A minibinder against a bacterial pyridoxamine 5'-phosphate oxidase family protein

The starting design is a largely helical minibinder of 73 residues, and the predictions give it no settled place on its target. That target is a bacterial protein of the pyridoxamine 5'-phosphate oxidase family, possibly a single domain of it. Every structure and binding outcome described here is computed, and none has been measured.

Target sequence: MNEENDLRKQLHELLEDQRLAVISTRTGDQPYSNLICFAPSNDLRHILFATTRATRKYANLMKESQIALLVDNRSHGPADPFRALALTALGKAVELKGTEAEQARGIYIARHPHLQEFVSSPSTALFRMNVEKYILVRRFQDVIELQVTP

Starting binder: SDELEELIREVFDENSEEFKIALSLAKMIANDPELREMMRGALLYVKGKIEEGKYTEEELFQIRIDALDRVFI

Predicted structure:
């Protein structure tokens, strides 16, 4: 039985079906949450996202690299408590530069072609989250954790 | 014809990077009515601040960025 492989398929499907995540960043002890558009890697090790350098989240990321992302598939219908998935990814984000940023930008645009102008702007920073752990909540009270090995 | 695009043109300089970013956001959420309503609210808030006429250009720039950050940039 390969329960981890089945979990990875479910995580991959959720991350491929959804385009937005709530990102949590912080300044000192103060959390700040907002939405980002993300691109996952196939191996679940990395999640790309972008933000303009003028945002509060960028300022927070320059000081504190630890972040959480929350992704869900809720439609707010009456069946959501029984079919909804919610995924937390925990890890650290680094700003990409140089050749790494150019390669990641291509991946991001392939995923989100209508965001090409956004991610190509010199005002926009591209980040890679190195995921350390996933926490998946399935159905009511079904909670599963996956550690991401280096 | 698109209400968000009309508001974006009222709020942002068409030659600015922020305008291009705002249009990208509107396209990204084209099929998400809840996020479109959030963006509409954010744009109307910025429009109101511009109309108050009491902010510097630097302050208005930050007001525009903060409003878009609440949506997803």
């Amino acid at each position: 039985m390969n329960e981890e492989n089945d979990l990875r398929k479910q995580l991959h499907e959720l991350l491929e079906d959804q385009r937005l995540a709530v990102i949590s960043t912080r300044t000192g002890d103060q959390p700040y949450s907002n939405l980002i558009c993300f691109a996952p890697s196939n191996d679940l090790r990395h999640i790309l996202f972008a933000t303009t350098r003028a945002t509060r989240k960028y300022a927070n990321l320059m000081k504190e690299s630890q972040i959480a992302l929350l992704v869900d598939n809720r439609s707010h219908g009456p069946a959501d408590p029984f079919r909804a998935l919610a995924l937390t990814a925990l890890g650290k984000a680094v700003e990409l530069k140089g050749t790494e940023a150019e390669q990641a930008r291509g991946i991001y645009i392939a995923r989100h072609p209508h965001l090409q102008e956004f991610v190509s702007s010199p005002s926009t920073a591209l980040f890679r989250m190195n995921v350390e752990k996933y926490i998946l909540v399935r159905r009511f009270q079904d909670v599963i954790e996956l550690q991401v090995t280096p | 014809s698109d209400e968000l695009e009309e508001l974006i043109r009222e709020v942002f300089d068409e030659n600015s990077e922020e305008f291009k970013i705002a249009l990208s956001l509107a396209k990204m959420i084209a099929n998400d009515p809840e996020l479109r309503e959030m963006m509409r609210g954010a744009l109307l808030y910025v429009k109101g601040k511009i109309e108050e006429g009491k902010y510097t250009e630097e302050e208005l720039f930050q007001i525009r960025i903060d409003a878009l950050d609440r949506v997803f940039i």

Each step makes one or more swaps in the binder and compares the variant with the reference, meaning the best design so far.

Step 1. The S24T, L35Q, I73Y variant should bind the target less tightly than the starting design. The swaps add a methyl group in the binder's second helix, replace a leucine with a polar amide in the third, and put an aromatic ring at the end of the chain. Neither design docks reliably, so there are no contacts to explain the difference. All three swaps are dropped.

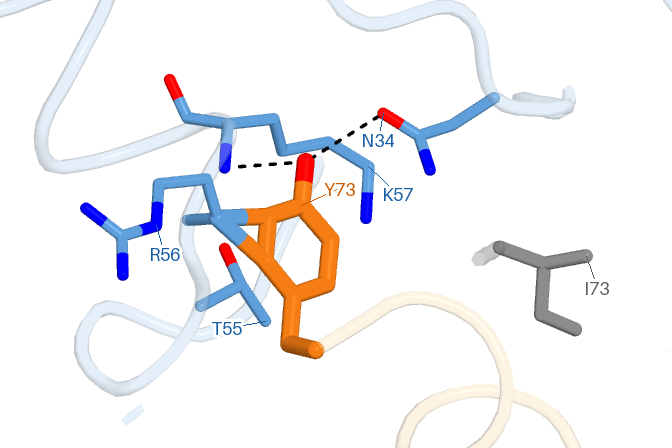
The I73Y site near target Asn34, Thr55, Arg56 and Lys57, with the old binder laid onto the new pose, the old side chain in gray, the new one in orange and target residues in blue. Dashes in these pictures mark polar contacts in a single prediction; some don't hold up in repeat predictions, and the text doesn't count them.

Step 2. If the binder is given D69E, it will likely bind the target better. The design now takes a defined pose. Glu69, in the fourth helix, forms a salt bridge with target Lys57, hydrogen-bonds to Tyr32 and to the backbone of Arg56 and Lys57, and rests against Thr55. Aspartate has the same charge, so the extra methylene probably lets the carboxylate reach these partners. This variant becomes the reference.

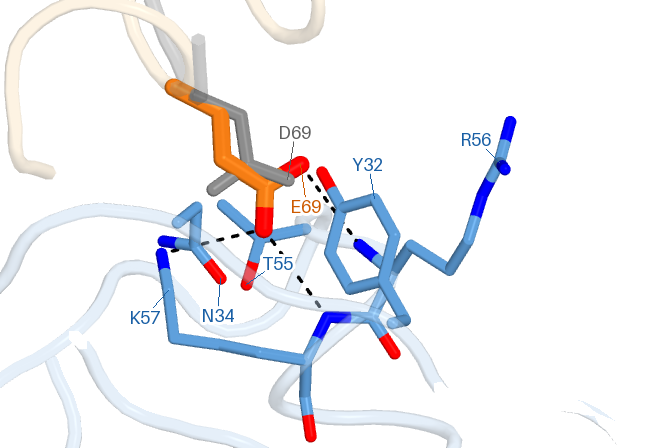
D69E with target Tyr32, Asn34, Thr55, Arg56 and Lys57.

Step 3. In the M28K variant, the interaction with the target is predicted to be greatly weakened. The binder's Met28, in the second helix, lies against target Arg19 and Leu115, whereas with lysine the complex has no dependable arrangement. A positive charge seems ill suited to a spot between an arginine and a hydrocarbon side chain. Methionine stays.

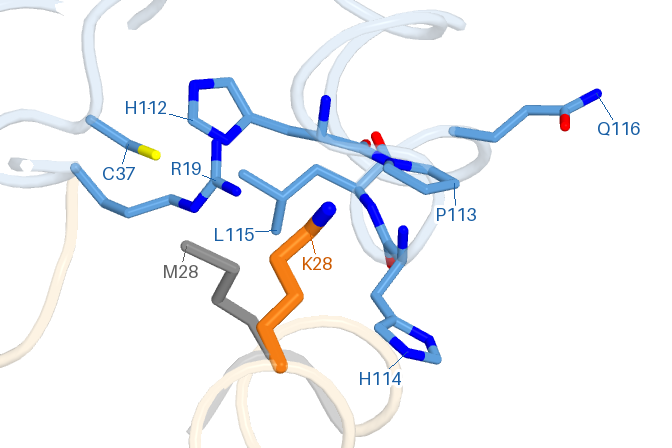
M28K laid onto the earlier design's pose, near target Arg19, Cys37, His112 and Leu115.

Step 4. Predicted consequence of I73R: much weaker binding. Ile73, the binder's last residue, nestles against target Thr52, Thr55 and Phe118 while its backbone hydrogen-bonds to Thr51 and Lys57. With arginine the pose is lost. Arginine has the same backbone groups to offer, so the likely difficulty is fitting a long, charged side chain where a compact nonpolar one sat. The swap is discarded.

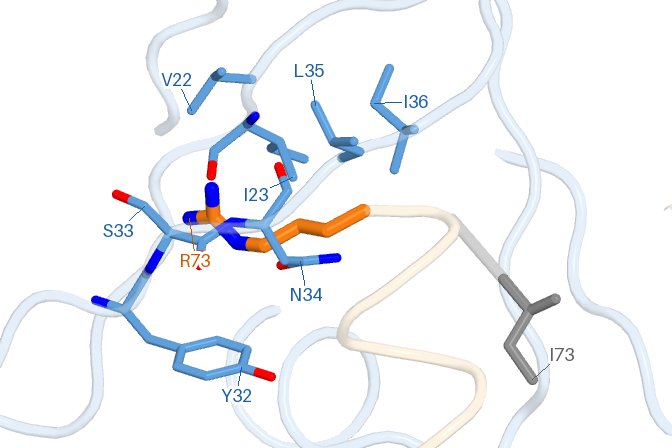
I73R laid onto the earlier design's pose, near target Tyr32, Asn34, Leu35 and Ile36.

Step 5. The K20F, K27F variant should bind far less tightly than the reference. In the binder's second helix, Lys20 grazes target Glu117 and Lys27 leans on His114. With two phenylalanines, no clear docking emerges. Flexible, charged side chains may suit this polar edge better than rigid rings do, but the loss cannot be assigned to either swap. Both lysines remain.

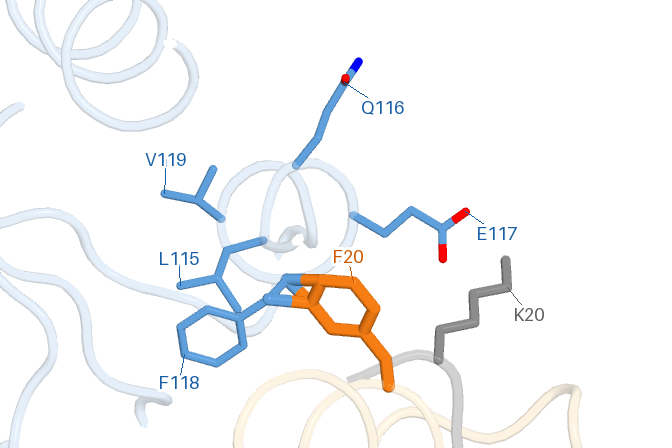
K20F with target Leu115, Gln116, Glu117, Phe118 and Val119.

Step 6. Given E69Q, the binder will likely bind much worse. The network that Glu69 makes with target Tyr32, Arg56 and Lys57 gives way to an uncertain pose. Glutamine has nearly the same reach, but it cannot form the salt bridge, and it trades an acceptor oxygen for a donor. Together with the aspartate of the starting design, this suggests that the site needs both length and negative charge. Glutamate is kept.

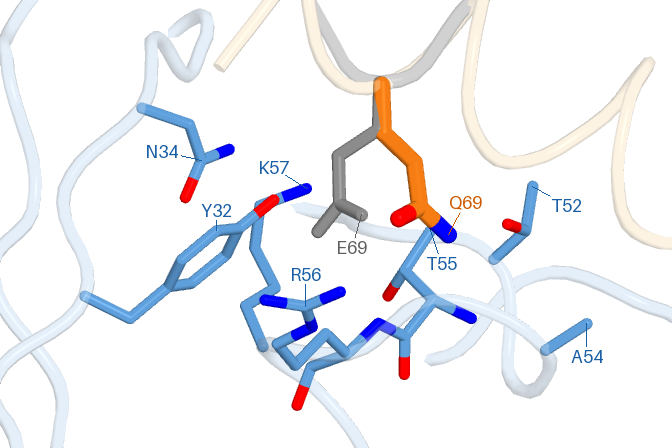
E69Q laid onto the earlier design's pose, near target Tyr32, Thr55, Arg56 and Lys57.

Step 7. With E69T and R70W together, the modelled interaction is severely weakened, and the binder again fails to settle. Threonine has neither the reach nor the charge with which Glu69 engages target Lys57. The binder's Arg70 only brushes target Leu35, and the effect of tryptophan there cannot be separated out. Removing the glutamate could be explanation enough. Neither swap is retained.

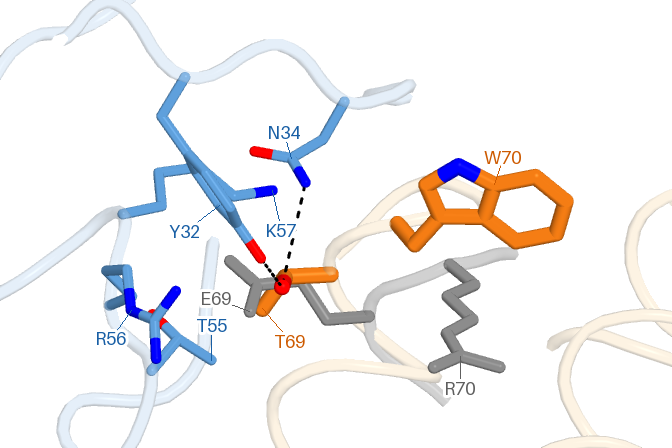
E69T and R70W with target Tyr32, Asn34, Thr55, Arg56 and Lys57.

Step 8. Expected consequence of I21F: weaker binding. The binder's Ile21 sits against the ring of target Phe118, and the phenylalanine variant has no trustworthy pose. Both side chains are hydrophobic, so shape is the probable cause, with a broad, flat ring fitting less well than a branched aliphatic group. Isoleucine stays.

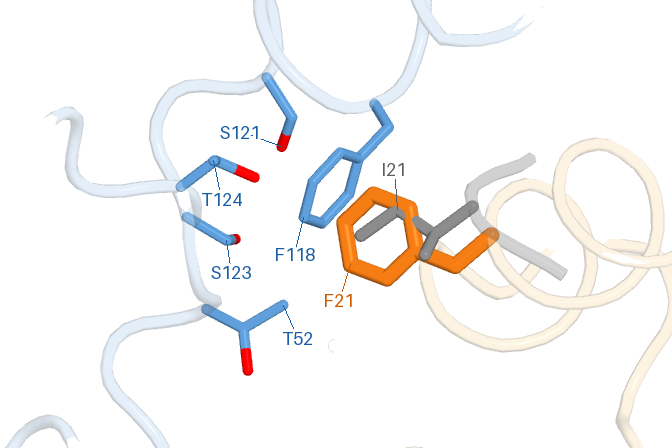
I21F with target Thr52, Phe118, Ser121, Ser123 and Thr124.

Step 9. The M28F variant should bind more tightly than the reference. Phe28 keeps methionine's contacts with target Arg19 and Leu115, extends to Cys37 and His112, and adds a hydrogen bond from its backbone to Arg19. Along the same binder helix, Ile21 gains contact with target Ser121, while Ser24 loses touch with Leu115. The ring appears to fill this site more completely while keeping it uncharged. M28F is carried forward.

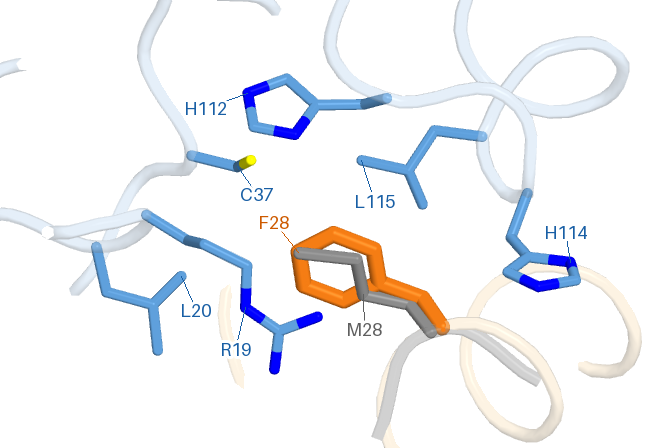
M28F with target Arg19, Leu20, Cys37, His112 and Leu115.

Step 10. If the binder is given F28R, it will likely bind far worse. The fit of Phe28 among target Arg19, Cys37, His112 and Leu115 is replaced by no definite pose. Arginine is large and has a flat end group, but like lysine it brings positive charge close to Arg19. The four residues seen at this position point to a preference for nonpolar bulk. Phenylalanine remains.

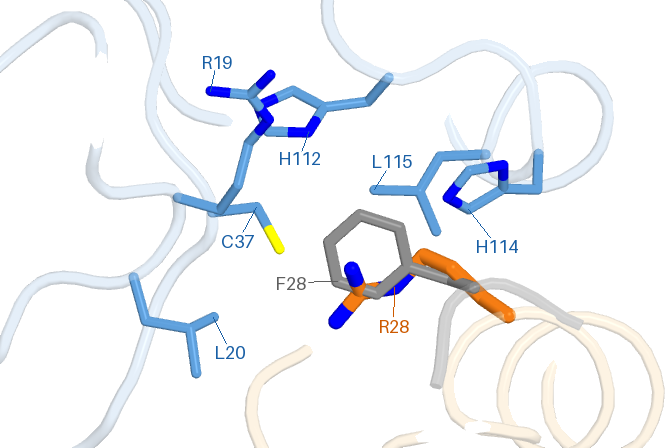
F28R with target Arg19, Leu20, Cys37, His112 and Leu115.

Step 11. In the L25V, N31E, Q62R variant, the interaction is predicted to be strengthened. The binder's Val25 skims target Leu115, as leucine did. Its loop position 31 makes no lasting contact before or after, and Arg62 repeats glutamine's hydrogen bond to the backbone of target Ala54. These contacts do not explain the gain, and no single swap can be credited. All three enter the reference.

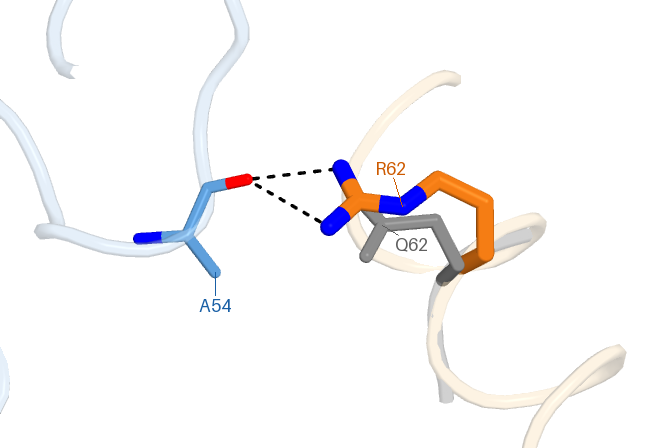
Q62R with target Ala54.

Step 12. Predicted consequence of E18L: roughly unchanged binding. The binder's Glu18 has only a glancing contact with target Ser123, and leucine makes no consistent contact at all. A change from charged to hydrophobic presumably matters little this far out on the rim. The reference keeps glutamate.

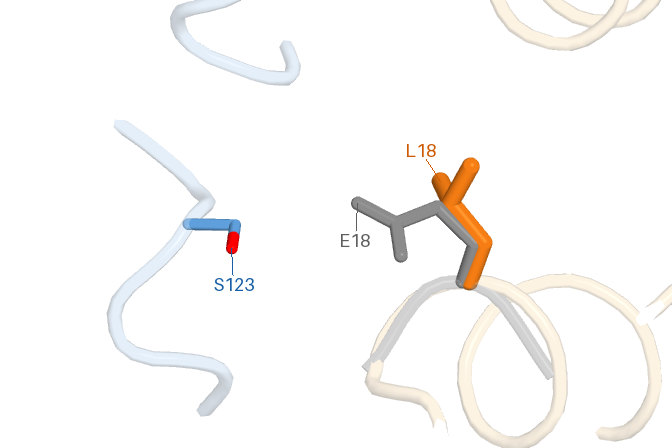
E18L with target Ser123.

Step 13. The L35M, F72I variant should bind more tightly than the reference. In the binder's third helix, Met35 keeps the contact with target Leu20 and also reaches the target's own Leu35. Near the chain's end, Phe72 spans target Leu20, Leu35, Ile36, Cys37 and Leu115, whereas Ile72 touches only Leu115. Meanwhile binder Phe28 picks up target Leu20, and binder Ser24 meets Glu117. The smaller residue at 72 may let its neighbours settle into this hydrophobic patch, although neither swap is tested alone. Both are carried forward.

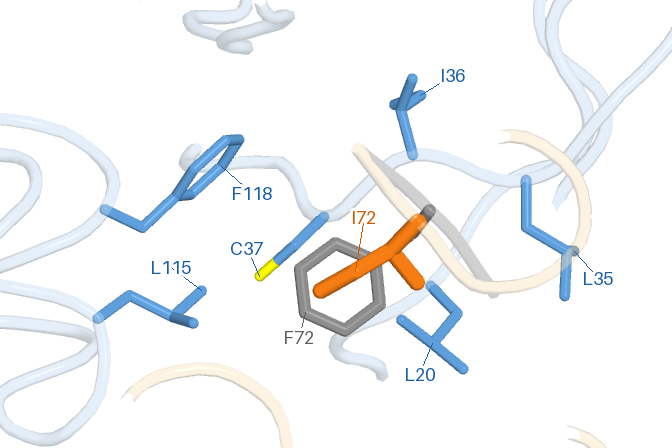
F72I with target Leu20, Leu35, Ile36, Cys37, Leu115 and Phe118.

Step 14. Given E18D, E34N and T56S, the binder will likely bind about as before. Shortening its residue 18 removes the faint touch on target Ser123, and its positions 34 and 56 stay out of regular contact. Binder Glu69 gains a hydrogen bond to the target's Asn34, without evident benefit. The reference is unchanged.

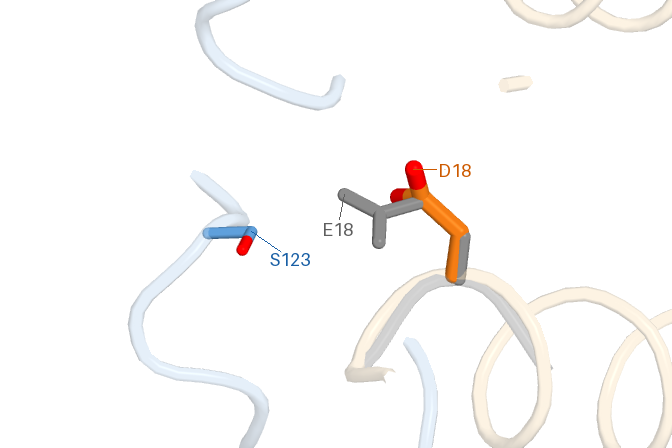
E18D with target Ser123.

Step 15. With V25F and D66L, the computed interaction is greatly weakened. The binder's Phe25 packs against target Leu115 and Phe118, going beyond valine's light touch. However, binder Ser24 loses its contacts with Glu117 and Phe118, including a hydrogen bond to the backbone of Phe118. In the fourth helix, Leu66 gives up aspartate's salt bridge to target Arg56 and makes nothing in its place. Crowding by the ring, the missing charge or both could be responsible. The pair is dropped.

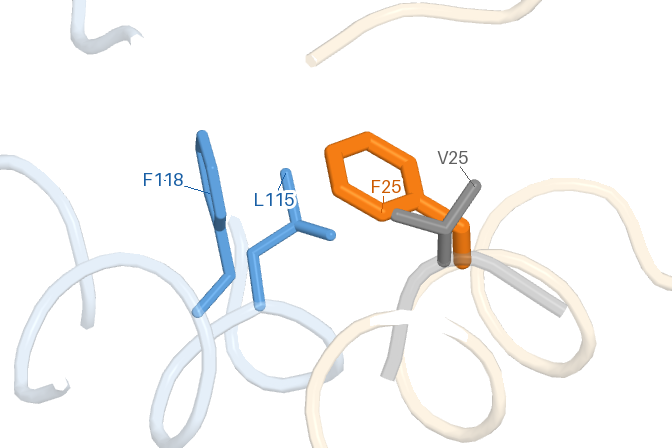
V25F with target Leu115 and Phe118.

Step 16. Expected consequence of I29T and G41N: binding largely preserved. Neither binder position holds a contact with the target, before or after. Elsewhere, binder Ile73 gains contact with target Thr55, Phe28 loses its backbone hydrogen bond to Arg19, and Met35 parts from target Leu35. These shifts appear to be minor or to offset one another. The swaps are not adopted.

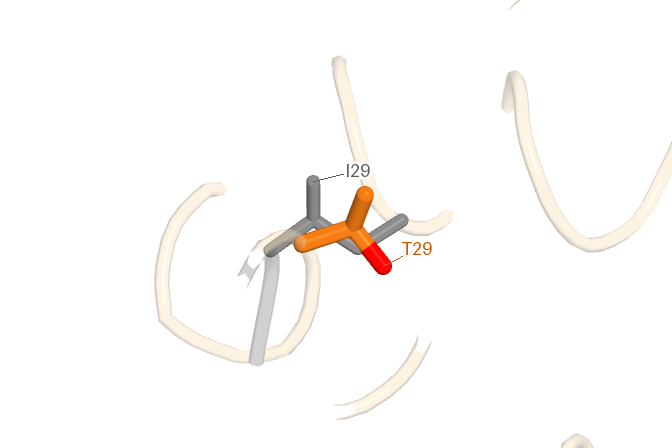
The I29T site, with no target residue close enough to be drawn.

Step 17. The T56S variant should bind about as well as the reference. Position 56 lies in a binder loop, where neither threonine nor serine engages the target, so the methyl group that distinguishes them seems to play no part in recognition. Threonine stays.

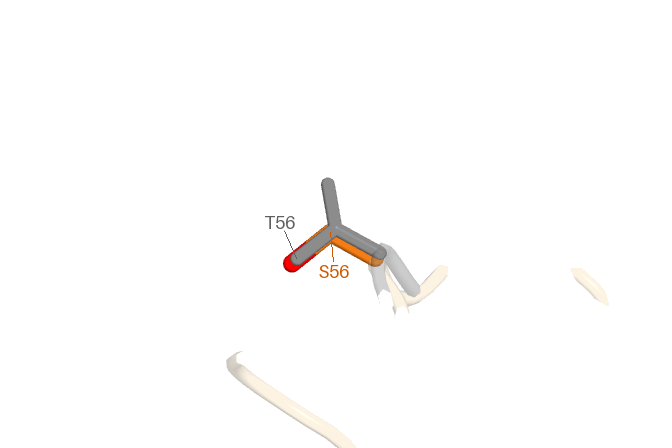
The T56S site, with no target residue near enough to be drawn.

Step 18. If the binder is given E18D and I29T, it will likely bind much as the reference does. Its Asp18 falls short of target Ser123, and position 29 remains clear of the interface. The shifts of step 16 recur at binder Phe28, Met35 and Ile73, and binder Glu17 no longer rests on target Pro122. Such small rearrangements seem to be tolerated. The reference stands.

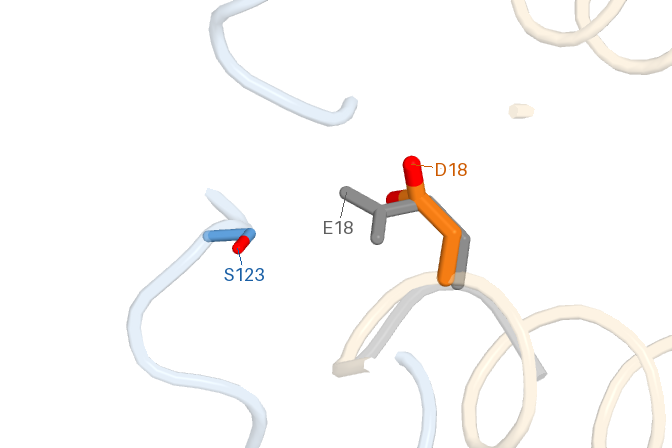
E18D with target Ser123.

The best design overall is the one from step 13, which carries L25V, M28F, N31E, L35M, Q62R, D69E and F72I. It is predicted to bind far better than the starting design, with a confidently modelled interface.

Final binder: SDELEELIREVFDENSEEFKIALSVAKFIAEDPEMREMMRGALLYVKGKIEEGKYTEEELFRIRIDALERVII

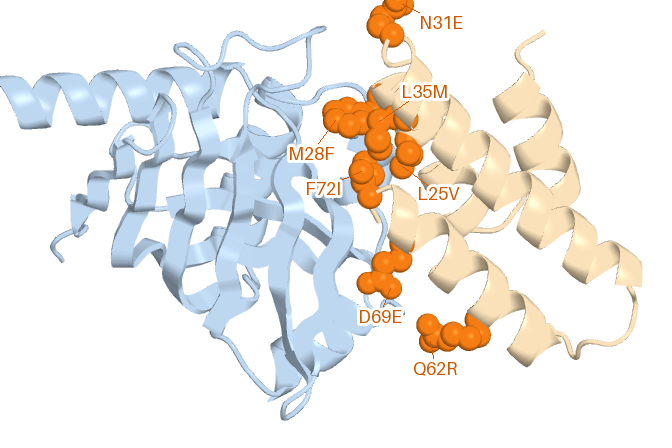
The whole final complex, with the target in pale blue, the binder in pale orange and the side chains that differ from the start as orange spheres.

The predictions favor a binder that sets an acidic anchor beside a closely fitted hydrophobic surface. The anchor is glutamate at binder position 69, reaching target Tyr32, Lys57 and the backbone of Arg56 and Lys57, and neither a shorter acid nor a neutral amide replaces it. On the same helix, Asp66 pairs with target Arg56, while Phe61, Arg62 and Ile65 gather around Ala54. The chain ends best, among the residues tried, in Ile73, which fits against target Thr52 and Phe118.

On the hydrophobic side, the models prefer phenylalanine at binder position 28, against target Arg19, Leu20, Cys37 and Leu115, and isoleucine at 21, against Phe118. Binder Met35 and Ile72, favored as a pair, meet the target's leucines. At the polar edge, binder Glu17 hydrogen-bonds to target Ser121, Ser24 hydrogen-bonds to the backbone of His114 and Phe118, and Lys27 lies against His114.

The predictions argue against positive side chains at binder positions 28 and 73 and against phenylalanine at 21. They also disfavor phenylalanines at 20 and 27 together, and phenylalanine at 25 combined with loss of the acid at 66. Binder positions 18, 29, 34, 41 and 56 accept the swaps tried there with little change in predicted binding.